# Side-chain changes in an antibody Fv modelled against a transposase

Target, a transposase from Euryarchaeota (possibly a single domain): MKTLPMKRDQSGQKVTVACADKEVSVYSHCAYCKHCEGVQIRKRVISTPQKEKISGISKGTSEDDDLLNSQMMFNTLIRDGDSIVCSDDENQGYTSMYSY

Starting antibody Fv: VH: EVQLVQSGAEVKKPGASVKVSCKASGYTFGDNFMHWVRQAPGQGLEWIGGIALGPGKTVYRRKFQGRVTMTADTSTSTVYMELSSLRSEDTAVYYCARDTLGIPGGVWGQGTLVTVSS VL: DVQVTQSPSSLSASVGDRVTITCRSSQSVIIGGRINLLSWYLHKPGKAPQLLIYEASKRASGVPDRFSGSGSGTDFTLTISSLQPEDFATYYCMQNLQLPLTFGQGTKVEIK

Predicted complex (target, then binder):
Amino acid sequence: MKTLPMKRDQSGQKVTVACADKEVSVYSHCAYCKHCEGVQIRKRVISTPQKEKISGISKGTSEDDDLLNSQMMFNTLIRDGDSIVCSDDENQGYTSMYSY
Amino acid sequence: EVQLVQSGAEVKKPGASVKVSCKASGYTFGDNFMHWVRQAPGQGLEWIGGIALGPGKTVYRRKFQGRVTMTADTSTSTVYMELSSLRSEDTAVYYCARDTLGIPGGVWGQGTLVTVSS
Amino acid sequence: DVQVTQSPSSLSASVGDRVTITCRSSQSVIIGGRINLLSWYLHKPGKAPQLLIYEASKRASGVPDRFSGSGSGTDFTLTISSLQPEDFATYYCMQNLQLPLTFGQGTKVEIK
Repeated sequence: MKTLPMKRDQSGQKVTVACADKEVSVYSHCAYCKHCEGVQIRKRVISTPQKEKISGISKGTSEDDDLLNSQMMFNTLIRDGDSIVCSDDENQGYTSMYSY
Repeated sequence: EVQLVQSGAEVKKPGASVKVSCKASGYTFGDNFMHWVRQAPGQGLEWIGGIALGPGKTVYRRKFQGRVTMTADTSTSTVYMELSSLRSEDTAVYYCARDTLGIPGGVWGQGTLVTVSS
Repeated sequence: DVQVTQSPSSLSASVGDRVTITCRSSQSVIIGGRINLLSWYLHKPGKAPQLLIYEASKRASGVPDRFSGSGSGTDFTLTISSLQPEDFATYYCMQNLQLPLTFGQGTKVEIK
């Protein structure tokens, strides 16, 4: 597990992390990456909500509407977040959580 | 600077349909949630539904289910709301509103008056 | 669904008055243990709604500091510390913890 500090532009609309030595957008990259384990807000780490819902859908314990709700929650966590908690310890880069 | 520009006012007869557009500028269209909200005369704000542009999925408030369709054209950065089987109580100002990176309704369109009368 | 209820439905006030409006949700709107997903909007006839407060207590960009939000979980308050002529409007709270998004009934602030 590693922590990727978020960098923000002056407007606050662009939020990036260093992923595999590239600067990537959190909203379009980490939001969909299987390596995104959570968002660090101060001293707390909050697990990636959409990843938890995908697991529930696969097991039949969650519905598709819950997934959309969780994506909205992730955007809120990014607004207040300091860092992405990432499981990409071998620096392999983006892997979609929606593909196998 | 994000802006939402809506199509012009509409006058419709009962039973007709209306399609309102909301064109976005000054931001990337993907991975946003666009909402539609209306206000009838003398009433409060009422959420109609929304579209999550990343997965392309819609959610509608139950009372509008079956009468509302929301679509997006990413090539023109435009979202549409179509409301069918219009009734006089559908007379309202219709607003599009965008979540601004985790802030709900940070940007609103100017509104579109839809009048349903015989 | 999460329901939100405002109080009062209307009030009359004078310029310079302190105004408070309450909002109560049918369930806690907290995510991540501390983030309250409740917002406040100002709406005037003929204009688009304007975001005032998000996450219960954070002022949106450009919103004067006479507007403040407080509360947590299920009970929330919007306070206008010294009412100005441009503040006569209808105010709405809204929860965004879960879809469908739901607004309070509105509180009309009228000139006395």

The target site is largely helical. The nonpolar side chains of Leu68, Met72, Met73 and Leu77 lie among the polar Asn69, Gln71, Asn75 and Thr76, followed by the charged pair Arg79 and Asp80. Tyr27, Tyr32, Tyr98 and Tyr100 add aromatic surface.

Every structure and statement about binding here comes from computation, not experiment. Antibody residues are labelled heavy or light and numbered sequentially along each chain. Each mutant is compared with the parent, the highest-ranking design up to that point. The first parent is the starting Fv, which cannot be placed reliably on the target.

## The heavy-chain loops and CDR-L2

Heavy F33V with heavy T100E leaves the ranking essentially unchanged. One mutation shrinks an aromatic side chain in CDR-H1, and the other adds a negative charge to CDR-H3. Neither parent nor mutant has a dependable pose from which to read contacts, and the mutations are not kept.

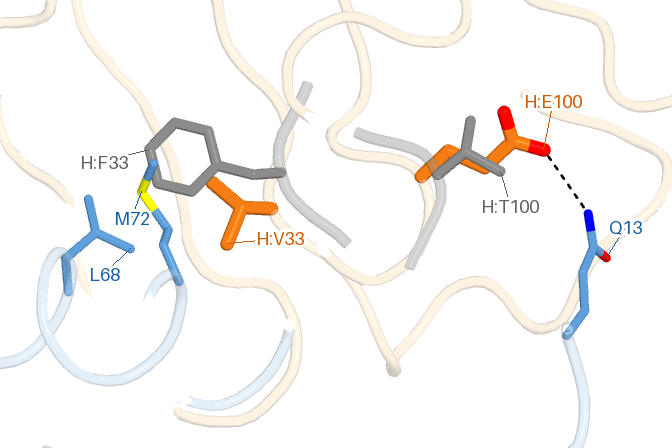
Heavy F33V and T100E with target Gln13, Leu68 and Met72; in all close-ups, old side chains are gray, new ones orange and target residues blue. Throughout, dashed lines are the polar contacts of just the one model drawn; the text goes by what most predictions agree on, which may be fewer bonds.

The light E55N mutant ranks lower. It replaces a CDR-L2 carboxylate with a shorter, neutral amide, but the placement of the Fv remains uncertain, so the loss cannot be traced to a contact.

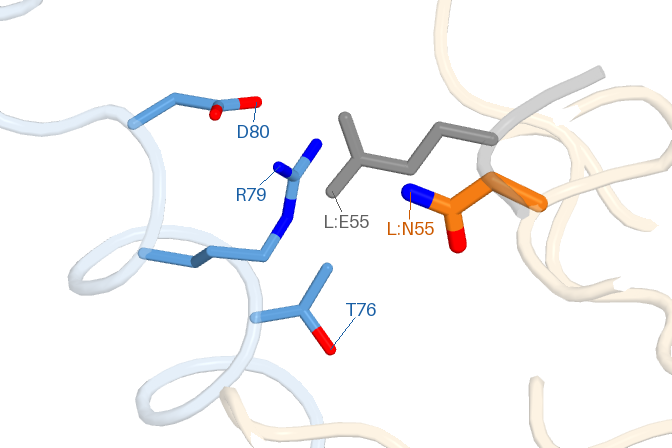
Light E55N with target Thr76, Arg79 and Asp80.

When heavy F33Y is combined with light E55D, predicted affinity decreases. Both mutations are conservative, adding a hydroxyl to a ring and shortening an acid by a methylene group. With no settled pose, the contacts cannot show which is responsible.

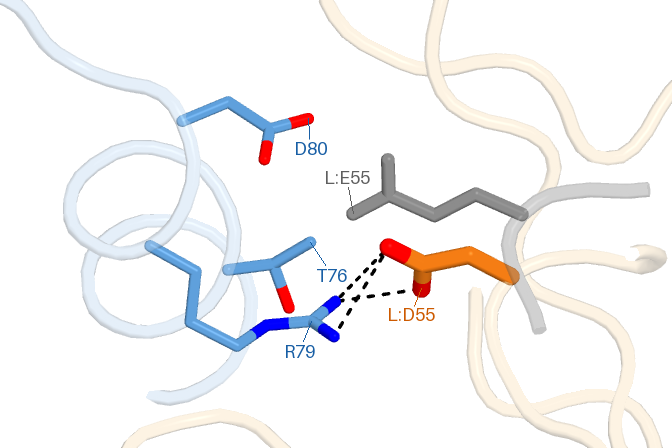
Light E55D with target Thr76, Arg79 and Asp80.

Light E55R, a charge reversal, is predicted to be harmful. Every mutant so far that lacks this glutamate ranks lower, suggesting that both its charge and its length matter, although the complex is still too uncertain to say why.

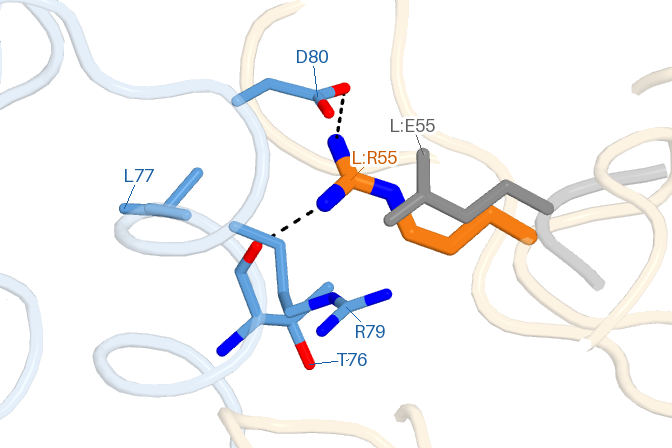
Light E55R with target Thr76, Leu77, Arg79 and Asp80.

Heavy G54R ranks about level with the parent. This mutant does have defined contacts: the CDR-H2 arginine hydrogen-bonds to the backbone of target Ser28 and rests against target Tyr32, to which its own backbone also bonds. These bring no clear advantage, so glycine stays.

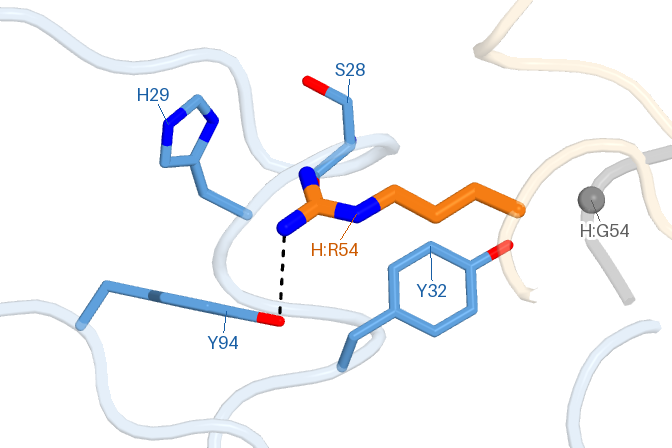
Heavy G54R with target Ser28, His29, Tyr32 and Tyr94.

Heavy F33Y alone is predicted to be harmless, with no gain. The pose remains unresolved and the mutation is not adopted. Its neutrality points to light E55D as the likely cause of the earlier pair's decline.

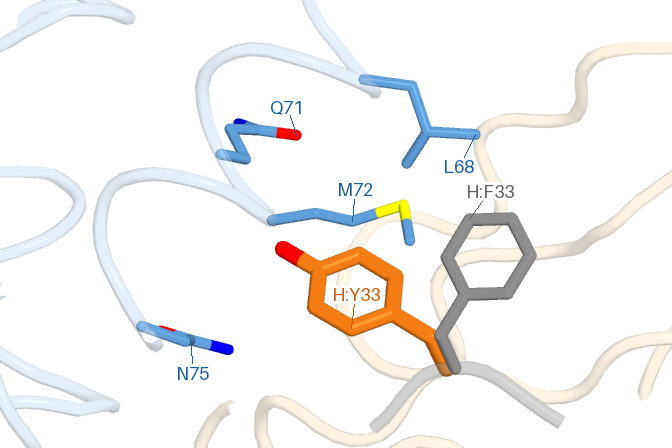
Heavy F33Y with target Leu68, Gln71, Met72 and Asn75.

## CDR-L1 and CDR-L3

With light I31Y and light I35Y together, predicted affinity rises sharply. The Fv now takes up a defined position, with light Tyr31 against target Met73 and Leu77. Light Tyr35 lies on target Thr76 and Asp80 and hydrogen-bonds to the latter. Tyrosine plausibly suits this helical surface because its ring covers nonpolar atoms while its hydroxyl can pair with an acid, as isoleucine cannot. Neither CDR-L1 mutation is tested alone, so the credit belongs to the pair, and this mutant becomes the parent.

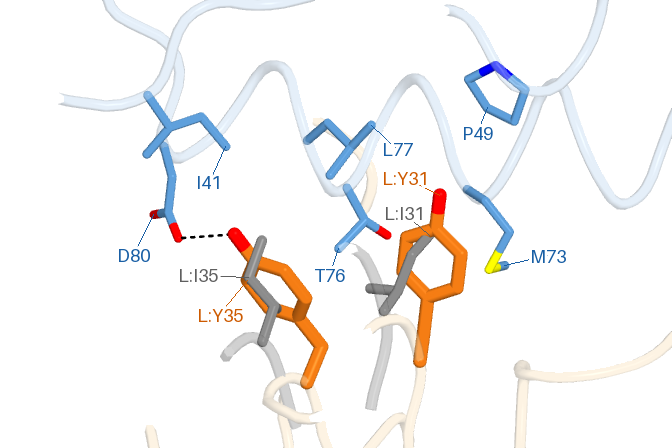
Light I31Y and I35Y with target Met73, Thr76, Leu77 and Asp80.

Light G33N makes little difference to predicted affinity. Although the position lies between the new tyrosines in sequence, neither glycine nor asparagine maintains contact with the target, which probably explains the tolerance. The parent is retained.

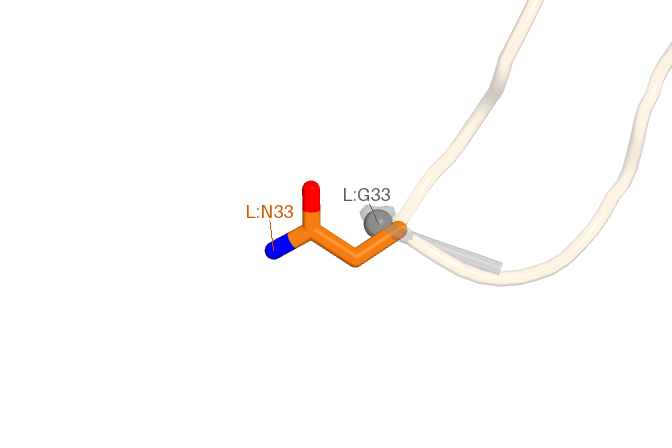
Light G33N, with no target residue near enough to be drawn.

The light L37W mutant is expected to be a much weaker binder. Leucine contacts target Met73, whereas tryptophan reaches both Met73 and Thr76, and light Tyr31 and Leu97 also gain packing. However, heavy Ile103 loses its contact with target Arg79, and light Lys58 comes close to that arginine, bringing positive charges together. The bulky indole may shift the Fv enough that these costs outweigh the extra packing.

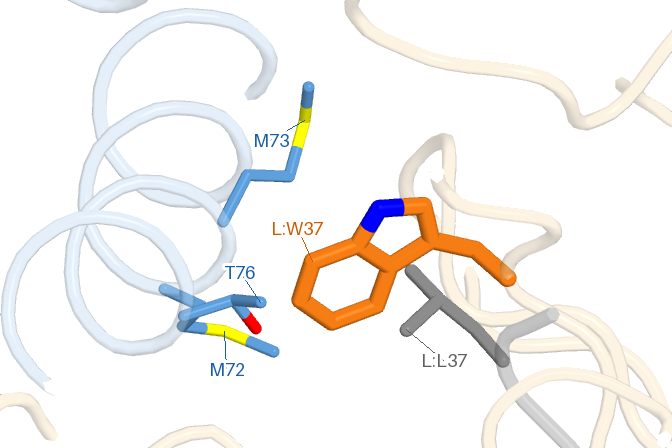
Light L37W with target Met72, Met73 and Thr76.

Light Y31K with light L97Y ranks lower than the parent. The lysine keeps the tyrosine's contact with target Met73 but not with Leu77, and its charge seems a poor match for that nonpolar patch. In CDR-L3, light residue 97 bonds to target Asn69 through its backbone with either side chain. Nearby, light Leu99 loses its backbone bond to Asn69 and its packing against target Met72, and light Leu37 leaves target Met73. Light Lys58 again approaches target Arg79. New contacts from heavy Gly102 and light Tyr35 apparently do not compensate, and either mutation could be responsible.

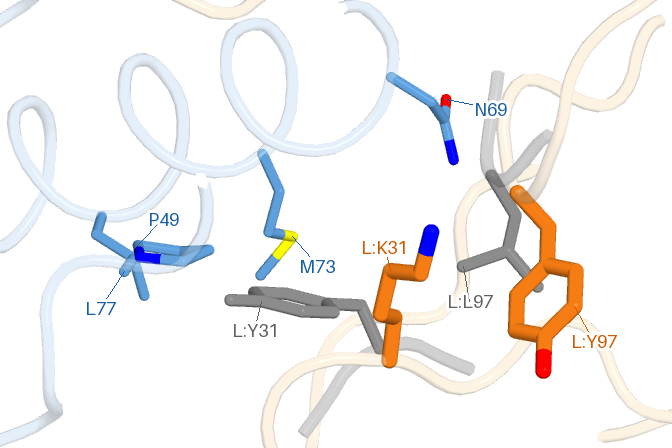
Light Y31K and L97Y with target Pro49, Asn69, Met73 and Leu77.

## The helical face and the surface around target Tyr27

Heavy V59N is predicted to be roughly neutral. The CDR-H2 valine sits against target Asp65 and Leu68, which asparagine only grazes, and heavy Lys57 also loses contact with Leu68. This packing appears to contribute little, but with nothing gained, valine remains.

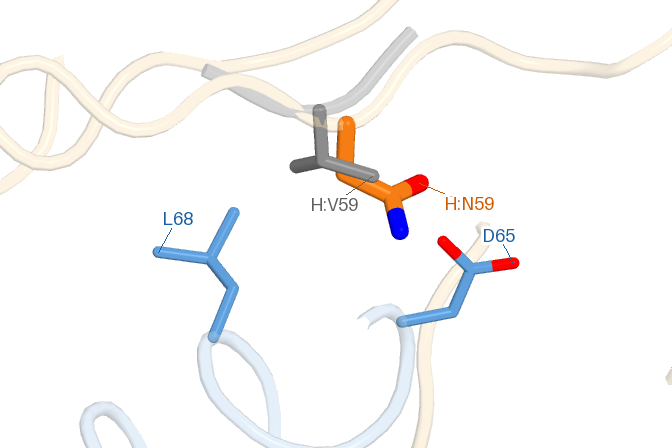
Heavy V59N with target Asp65 and Leu68.

For heavy D31N, predicted affinity falls. The CDR-H1 aspartate hydrogen-bonds to target Ser25 and Ser28 and packs against Tyr27, while asparagine makes only marginal contact with these residues. A carboxylate is generally a better hydrogen-bond acceptor than an amide, so the cost may come from giving up these bonds with nothing in return.

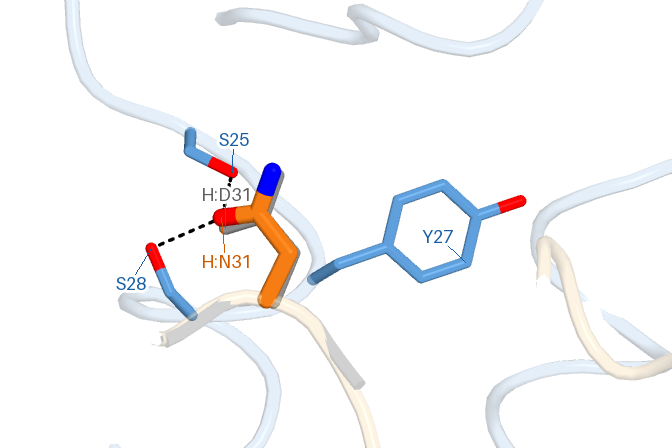
Heavy D31N with target Ser25, Tyr27 and Ser28.

Light L37M ranks about the same as the parent and is not carried forward. Methionine preserves the contact with target Met73 and adds Thr76, while light Arg34 comes near the similarly charged target Arg42. Tryptophan reaches the same Met73 and Thr76 at great cost, which suggests that this position accepts a flexible chain more readily than a large, rigid ring.

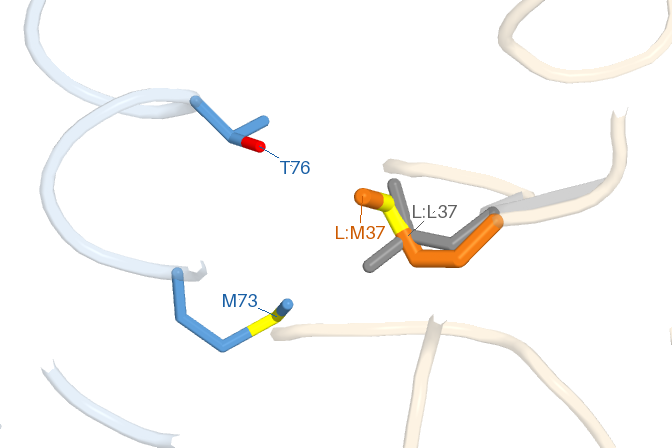
Light L37M with target Met73 and Thr76.

Heavy D31G and heavy L101N together are predicted to be helpful, and both enter the parent. Glycine gives up the bonds to the target serines and only brushes Tyr27. In CDR-H3, asparagine keeps the backbone hydrogen bond to target Arg79 and packs against that residue, whereas leucine lies against target Gln13 and Tyr27. Heavy Asn32 now contacts Tyr27 and heavy Asp99 bonds to target Asn75, although light Arg34 nears target Arg42.

The serine bonds are therefore dispensable in this combination, perhaps because the loops settle into replacement contacts that heavy D31N does not provide. The contributions of the two mutations cannot be separated.

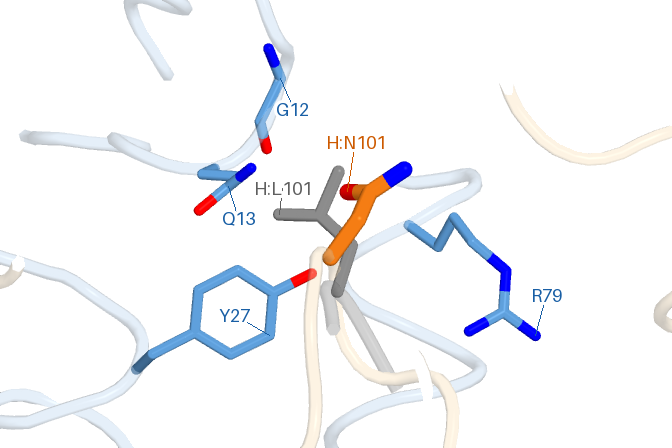
Heavy L101N with target Gly12, Gln13, Tyr27 and Arg79.

## Target Arg79 and Asp80

On combining light Y35D with light E55L, predicted affinity falls steeply. The new aspartate still touches target Thr76, but it replaces the tyrosine's packing and hydrogen bond at Asp80 with a nearby like charge. The leucine still lies against target Arg79 but cannot form the glutamate's salt bridge. Heavy Asp99 also loses its bond to target Asn75. Poorer charge matching is the likely explanation, though the share of each mutation is unknown. Neither a new contact between heavy His35 and target Met72 nor the separation of light Arg34 from target Arg42 rescues the mutant.

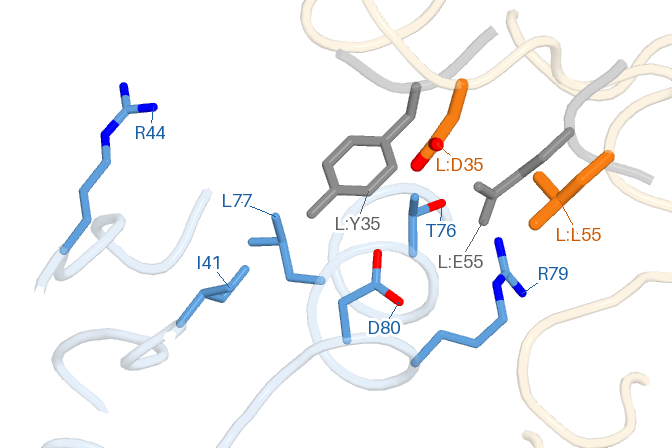
Light Y35D and E55L with target Thr76, Leu77, Arg79 and Asp80.

## The heavy-chain loops around target Tyr32

The heavy P55I mutant is expected to be a stronger binder and becomes the parent. Proline and isoleucine at this CDR-H2 position both contact target Tyr32 and Tyr98, so the contacts alone do not explain the gain. Isoleucine may fit the rings more closely, or removing proline may relax the loop backbone.

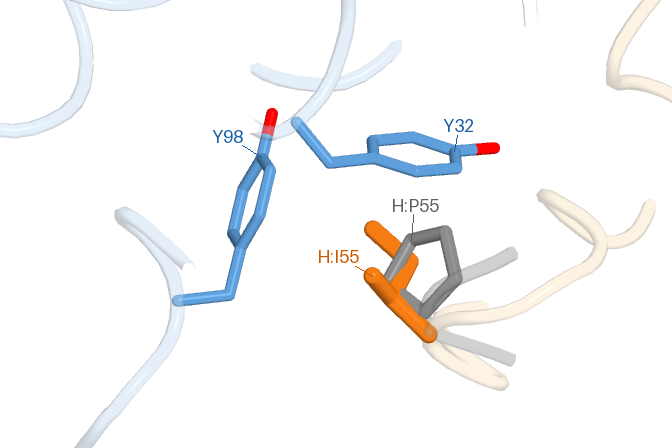
Heavy P55I with target Tyr32 and Tyr98.

Heavy F33Y with heavy T100F ranks far lower. Both residues gain contacts: tyrosine retains the packing against target Leu68, Gln71 and Met72 and adds hydrogen bonding to Gln71, while phenylalanine covers target Gln13 and Tyr27, where threonine scarcely reaches Gln13. However, heavy Asn32 loses its bond to the backbone of target Tyr27, along with its backbone bond and packing at target Tyr32. The larger side chains may displace this neighbour. Heavy F33Y alone is neutral in the starting Fv, but that design has no defined pose, so the blame here cannot safely be assigned to heavy T100F.

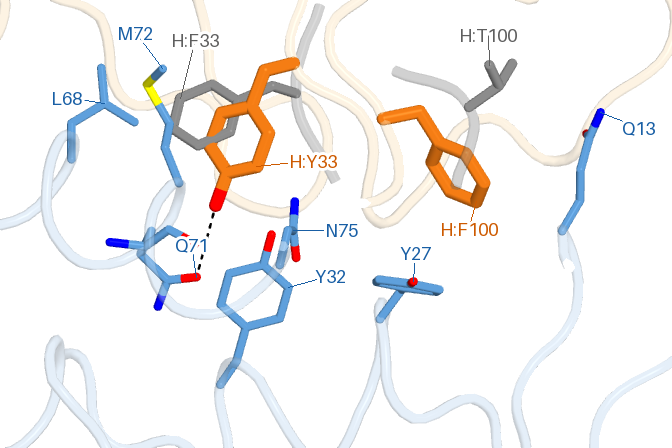
Heavy F33Y and T100F with target Gln13, Tyr27, Tyr32, Leu68, Gln71 and Met72.

## The whole interface

The best design overall carries light I31Y and I35Y with heavy D31G, P55I and L101N. It ranks far higher than the starting Fv, and its interface is predicted with confidence.

Final antibody Fv: VH: EVQLVQSGAEVKKPGASVKVSCKASGYTFGGNFMHWVRQAPGQGLEWIGGIALGIGKTVYRRKFQGRVTMTADTSTSTVYMELSSLRSEDTAVYYCARDTNGIPGGVWGQGTLVTVSS VL: DVQVTQSPSSLSASVGDRVTITCRSSQSVIYGGRYNLLSWYLHKPGKAPQLLIYEASKRASGVPDRFSGSGSGTDFTLTISSLQPEDFATYYCMQNLQLPLTFGQGTKVEIK

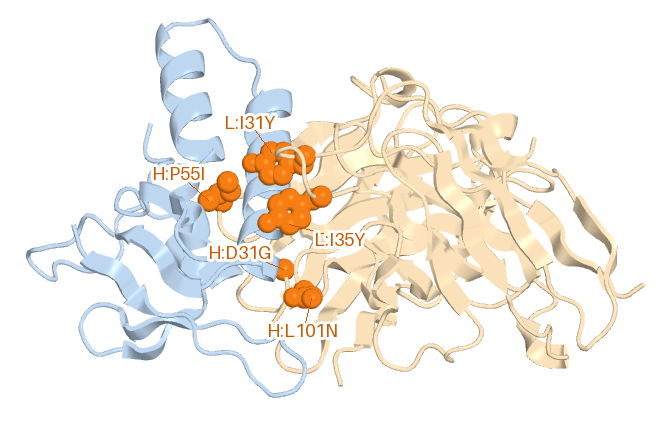
The final complex, with the target in pale blue, the Fv in pale orange and side chains that differ from the start as orange spheres.

The predictions favor a binder that covers the nonpolar helical face and matches the charges beside it. The largest gain comes from the pair of tyrosines at light 31 and 35, which span target Met73, Thr76, Leu77 and Asp80. Heavy Phe33 and light Leu99 and Leu101 supply hydrophobic packing around target Leu68 and Met72, while light 37 suits a moderately sized leucine or methionine against Met73. In the final model, light Glu55 forms a salt bridge with target Arg79, and light Arg34 forms one with target Asp80.

On the aromatic side, the predictions prefer isoleucine to proline at heavy 55, against target Tyr32 and Tyr98. Heavy Lys57 reaches target Tyr98 and Tyr100, and the small, polar heavy Asn32 links target Tyr27, Tyr32 and Asn75. Heavy Gly31 and Asn101 are favored as a pair. Loop shape also appears to matter, since backbone hydrogen bonds join heavy Asn101 and Gly102 to target Arg79, and light Leu97 and Leu99 to target Asn69.

The predictions disfavor replacing light Glu55, placing tryptophan at light 37, and enlarging heavy 33 and 100 together. An acid facing target Asp80, a lysine at light 31, and the approach of light Lys58 to target Arg79 all accompany lower rankings, although none is isolated as the cause. Extra contacts at a mutated residue seem to be of little value when they come at the expense of those that other residues already make.